The target is the HicB-like antitoxin domain of a protein from a toxin-antitoxin system. The site addressed here combines an exposed β-strand edge, the face of a neighboring helix and nearby acidic loops.

Target sequence: MLYPIILEQVSDGYVVAVPDIDGCYSAGDTLQEAYNNVKQAIESHLELVVKDGGEIPQPTSIENHRNDPDLAEHHVFFGIVDVDLSHLMGKTEKINVTLPSHLIKRIDAYVSQHVEYKSRSGFLAKVAADRIFSV

The starting binder, a 93-residue minibinder: GEEISLISLLFKAARRVIRNRGFSFIRRSEDYDLEVERINPDDPNKFEVILRDKDEIVIRIIVIDGSIIGVYIFPPKDESKREAIREAIKLLQ

Here is the predicted structure of the unmutated complex.
């Protein structure tokens, strides 16, 4: 998931805010360190949000945050961090579903040619997540 | 802004305590408890420093491999973020 970030220089480094995750901050002595740290900070925060039964905040466009008047008086850098949240989708559960038999055959044939899905269940999980979390 | 400056001071205060004293228990005031919890019981290198207003978490500091990675600040029901940050800085001193 691609989260916009805002980096602001302070006296001896950078502080990072994540506008779509309220209250989430990171820091670093350099831009590189701050960028790497915020990626880990987001992952760790969202692990706790999911553990507590909360929902993952959806990222919005960086364009929605660039016109914030509170940022106009500051030297800020805008960035985007890609956070892999696949491990936060929870533990797998076995469920029973009913699908048209021809669709099942088409899914299995498709998965056999696309290794990124690994299985029927992996395909269904990915497609459902993409549809549910698409903006 | 002023909030970013306070967050920078919070990072500095927490970094100093963790580095100079290692991993140690933390302090209490009349209104706040500051304590340490492991994020995962099986990983001693990943833990958090938590400020609570009674039973409600208001600040969470994430520490990985001895370094502060991030701070998460929850909106307190009855106080501003800035007050919570200032109390955390005080208790870390």

All structures and binding changes described here come from a computational model that judges predicted interfaces, and none has been measured.

In the starting complex, the binder's fourth strand makes backbone hydrogen bonds with target Gly23, Tyr25 and Ser26. Its first helix lies over the target's sheet, while its third strand faces the target helix carrying Ser44 and Leu48. Each design is a mutation of the parent sequence, meaning the best one found so far, and is compared with it.

With the starting binder as the baseline, I62F raises predicted affinity for the target. Ile62, in the binder's third strand, touches only target Ser44. Phenylalanine keeps that contact and reaches His45 and Leu48 as well, while binder Ile7 picks up target Val15. The broad ring probably buries more of the helix face than isoleucine can. This design becomes the parent sequence.

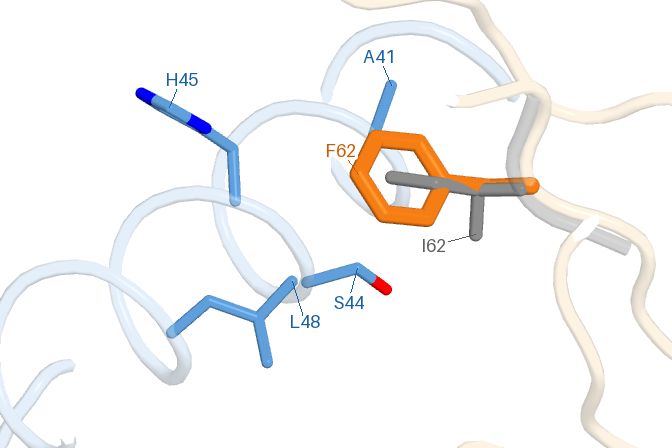
I62F beside target Ser44, His45 and Leu48, with the old side chain in gray, the new one in orange and target residues in blue. The close-ups each come from a single predicted structure, whose polar contacts are dashed; only those that persist from model to model count as bonds in the text.

The I7F mutant is expected to bind far less avidly than the parent sequence. Ile7, in the binder's first helix, rests against target Val15 and Tyr25. The ring adds Ser26, but its neighbors suffer: binder Ile4 and Phe11 lose target Glu8 and Ser26, respectively, and binder Lys12 loses a hydrogen bond to target Ser11. Extra bulk here seems to unseat the helix, so Ile7 stays.

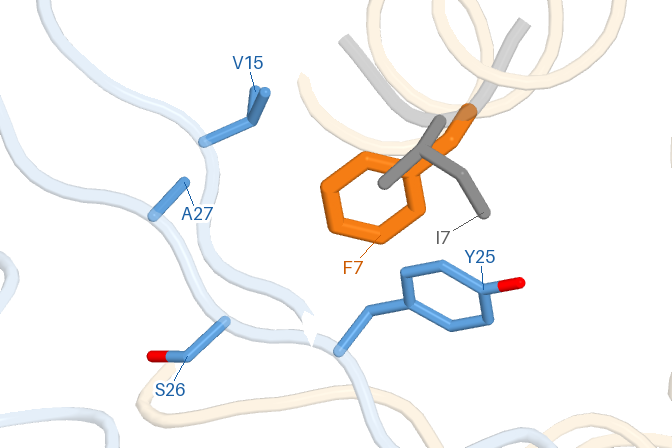
I7F with target Val15, Tyr25, Ser26 and Ala27.

For I69V, the predicted effect on binding is favorable. In the binder's fourth strand, Ile69 makes a backbone hydrogen bond to target Ser26 and meets Asn37, Gln40 and Ala41. Valine keeps all but Ala41, and the binder's first helix also gives up contacts with target Val10 and Ser11. These losses do not explain a gain; perhaps a smaller β-branched residue lets the strand settle more comfortably. I69V joins I62F in the parent sequence.

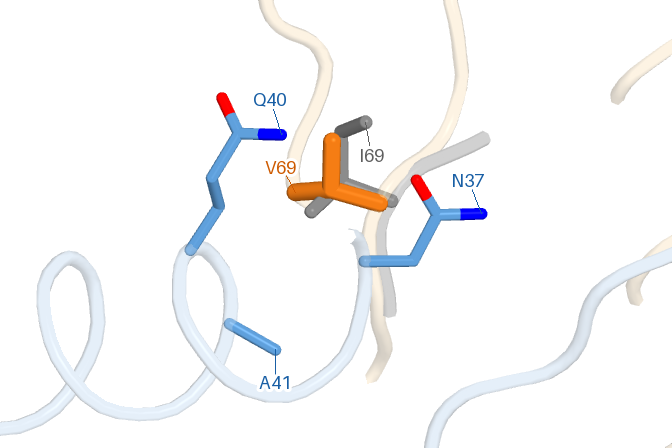
I69V facing target Asn37, Gln40 and Ala41.

With Y72L, the binder is predicted to engage the target much less readily. Tyr72, in its fourth strand, lies against target Gly23, Cys24 and His45 and hydrogen-bonds to the backbone of Asp22. Leucine retains only Cys24 and His45. It is shorter and has no hydroxyl, which suggests that this spot needs reach and a polar tip as well as hydrophobic surface. Tyr72 is kept.

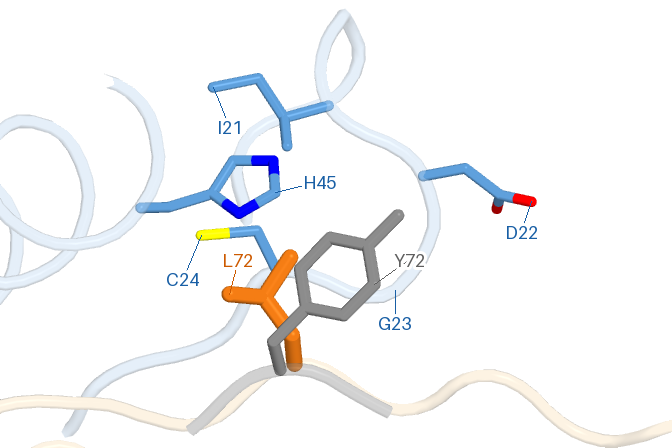
Y72L among target Asp22, Gly23, Cys24 and His45.

The computed verdict on V69W is a large loss. Where valine sits against target Asn37 and Gln40, tryptophan only grazes Ser26 and Asn37, and the backbone hydrogen bond to Ser26 disappears. The binder shifts, making some new contacts but drawing its Arg60 off target Leu48 and its Phe62 off Ser44 and His45. The indole is probably too large for this space, and valine remains.

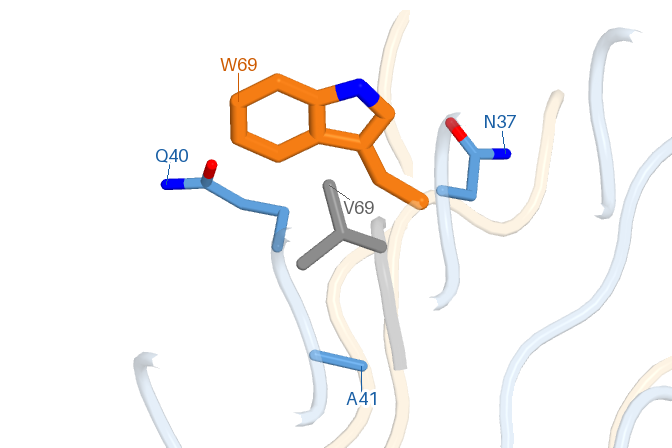
V69W next to target Asn37, Gln40 and Ala41.

Relative to the parent sequence, K46I sharply lowers predicted affinity. Lys46, in the binder's second strand, forms a salt bridge with target Glu47, whereas isoleucine finds no lasting partner on the target. A long, positively charged side chain suits an exposed carboxylate, and losing that pairing is the likely cost. The mutation is dropped.

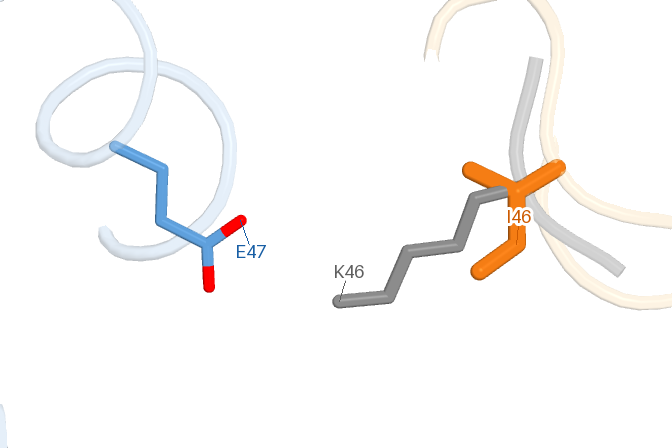
K46I and target Glu47.

The I7A mutant is expected to bind about as well as the parent sequence. Alanine keeps target Tyr25 but no longer reaches Val15. Elsewhere, contacts are traded: binder Ile39 gains target Glu47, for example, while binder Phe62 loses Leu48. Read alongside I7F, this suggests that position 7 tolerates shrinking much better than growing. With no clear gain, the parent sequence retains Ile7.

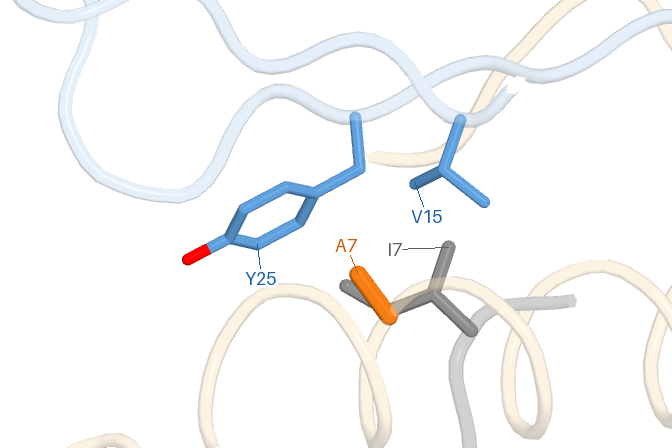
I7A beside target Val15 and Tyr25.

The modelled effect of I73N on binding is strongly unfavorable. Ile73, in the binder's fourth strand, pairs its backbone with target Gly23 and lays its side chain against Tyr25. Asparagine preserves the pairing but contacts Gly23 in place of Tyr25. Despite some gains elsewhere, binder Val71, Phe62 and Ile64 lose target Tyr25, His45 and Gln40, respectively. A polar amide appears to be poor cover for the tyrosine ring, so isoleucine stays.

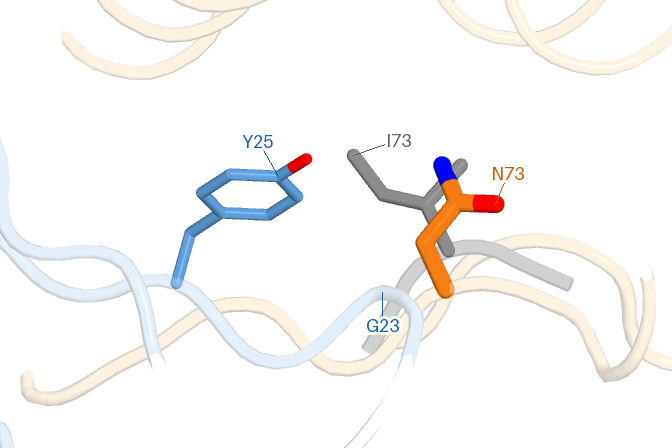
I73N with target Gly23 and Tyr25.

Carrying F11V, the binder is predicted to bind far less readily. Phe11 extends from its first helix across target Tyr25, Ser26 and Ala27, while valine reaches only Ala27. The short side chain probably leaves this strand poorly covered, and β-branched residues also tend to be less comfortable in helices. The parent sequence is unchanged.

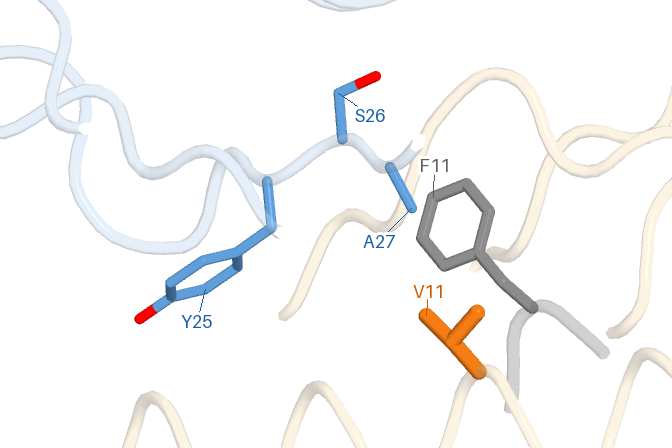
F11V over target Tyr25, Ser26 and Ala27.

For R15V, the computed verdict is a loss. Arg15, in the binder's first helix, makes a salt bridge to target Asp29, and valine has neither the charge nor the length to replace it. New contacts from binder Ile39 and Asn40 around target Glu47 apparently cannot make up for this and for losses at target Val15 and Tyr25. Arginine is retained.

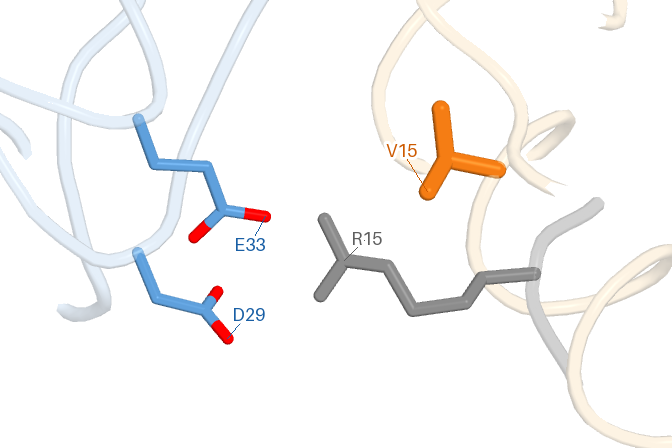
R15V near target Asp29 and Glu33.

Against the parent sequence, F11Y lowers predicted affinity. Tyrosine adds only a hydroxyl, yet the binder's ring now meets target Ala27 and Gly28, leaving Tyr25 and Ser26. Accommodating the polar group may displace it. Both replacements of Phe11 give up the same stretch of target strand, which points to that coverage as the value of phenylalanine, and it stays.

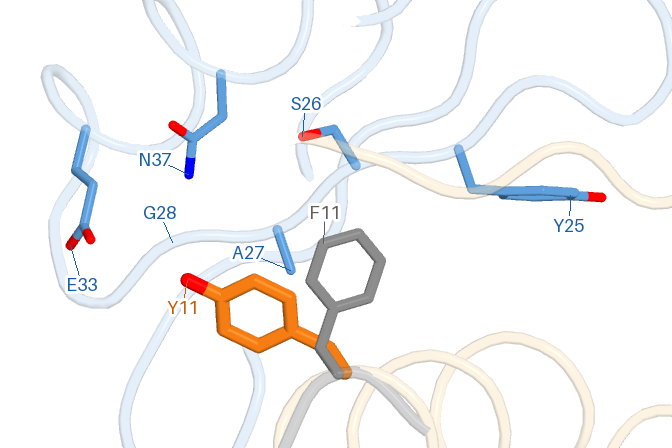
F11Y alongside target Tyr25, Ser26, Ala27 and Gly28.

The G70L mutant is expected to bind much less avidly than the parent sequence. Gly70, in the binder's fourth strand, makes only glancing contact with target Tyr25, Ser26 and Ala41. With leucine, the binder cannot be placed reliably, so there are no new contacts to interpret. Glycine is kept, and its lack of a side chain may be what lets the two proteins approach so closely.

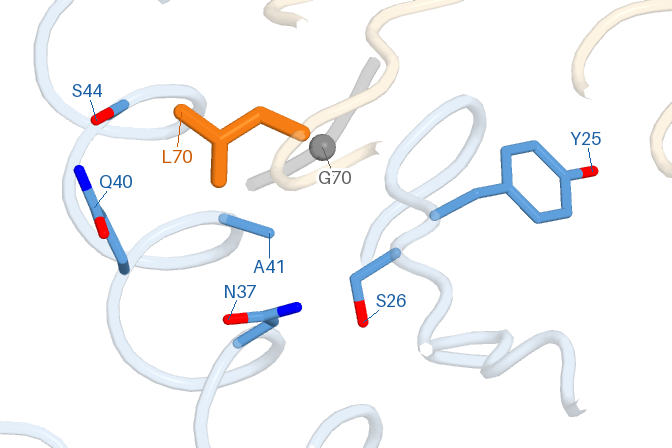
G70L with target Tyr25, Ser26 and Ala41 among the surrounding residues.

For I73E, the prediction for binding is strongly unfavorable. Like asparagine, glutamate keeps the backbone bond to target Gly23 but abandons Tyr25. Binder Val71 and Lys81 also lose Tyr25, and binder Tyr72 loses its hydrogen bond to target Asp22. A negative charge near that aspartate may add to the cost, but the simplest reading of both polar variants is lost hydrophobic contact. Ile73 remains.

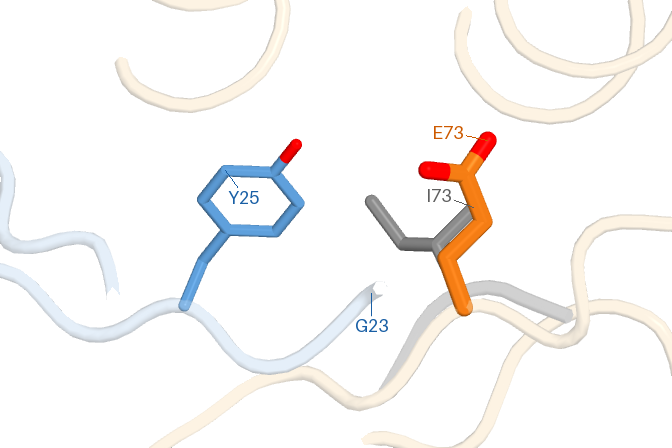
I73E next to target Gly23 and Tyr25.

With V71A, the binder is modelled as binding less readily. Val71, in its fourth strand, holds target Tyr25 through both backbone hydrogen bonding and side-chain contact. Alanine keeps only the backbone interaction. Strand pairing seems to work best with nonpolar packing beside it, and alanine's weaker preference for β-strands may contribute too. The mutation is not carried forward.

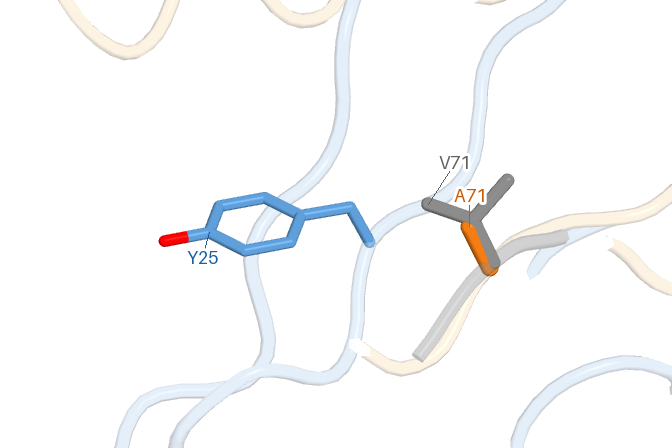
V71A and target Tyr25.

The computed verdict on V69N is a large loss. Asparagine keeps the backbone bond to target Ser26 and exchanges valine's packing against Asn37 and Gln40 for a hydrogen bond to Gln40. The binder moves, with its Arg15 replacing its Lys12 at target Asp12 and its Phe11 and Arg60 leaving target Tyr25 and Leu48. Taken together, the variants suggest that position 69 should be both compact and nonpolar. Valine stays.

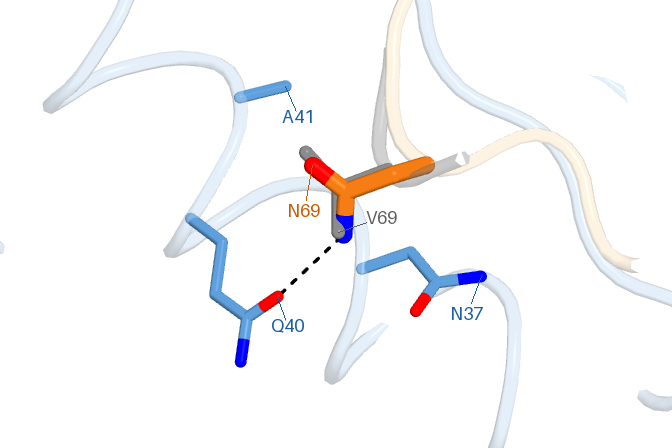
V69N facing target Asn37, Gln40 and Ala41.

With the parent sequence as the baseline, F62N lowers predicted affinity. Binder Phe62 spans target Ser44, His45 and Leu48, whereas asparagine merely brushes Ala41 and Ser44. As in the comparison with isoleucine, the larger aromatic surface appears to cover this helix better, so phenylalanine is kept.

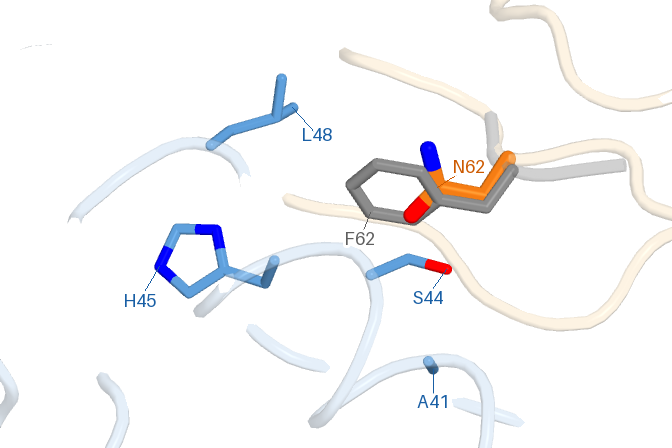
F62N beside target Ala41, Ser44, His45 and Leu48.

The best design overall is I62F/I69V, which has a confidently modelled interface and is predicted to bind far better than the starting binder.

Final sequence: GEEISLISLLFKAARRVIRNRGFSFIRRSEDYDLEVERINPDDPNKFEVILRDKDEIVIRIFVIDGSIVGVYIFPPKDESKREAIREAIKLLQ

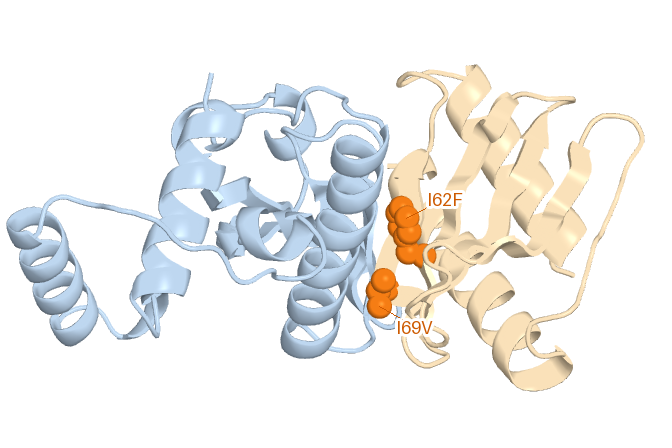
The whole final complex, with the target in pale blue, the binder in pale orange and the I62F/I69V side chains as orange spheres.

The predictions favor a binder that pairs a strand with the target's edge from Gly23 to Ser26 and supports it with closely fitted side chains. Along that binder strand, they favor a compact valine at 69, glycine at 70, nonpolar Val71 and Ile73 against target Tyr25, and Tyr72 reaching the backbone of target Asp22. On either side, they favor phenylalanine: binder Phe11 over the target strand and Phe62 against the target helix. At the rim, they favor keeping the positive charges of binder Lys46 and Arg15 opposite target Glu47 and Asp29.

The same predictions argue against added bulk at binder positions 7, 69 and 70, although 7 tolerates alanine. They also disfavor more polar residues at 11, 62, 69 and 73, smaller ones at 11, 62, 71 and 72, and hydrophobic replacements that remove the salt bridges at 15 and 46.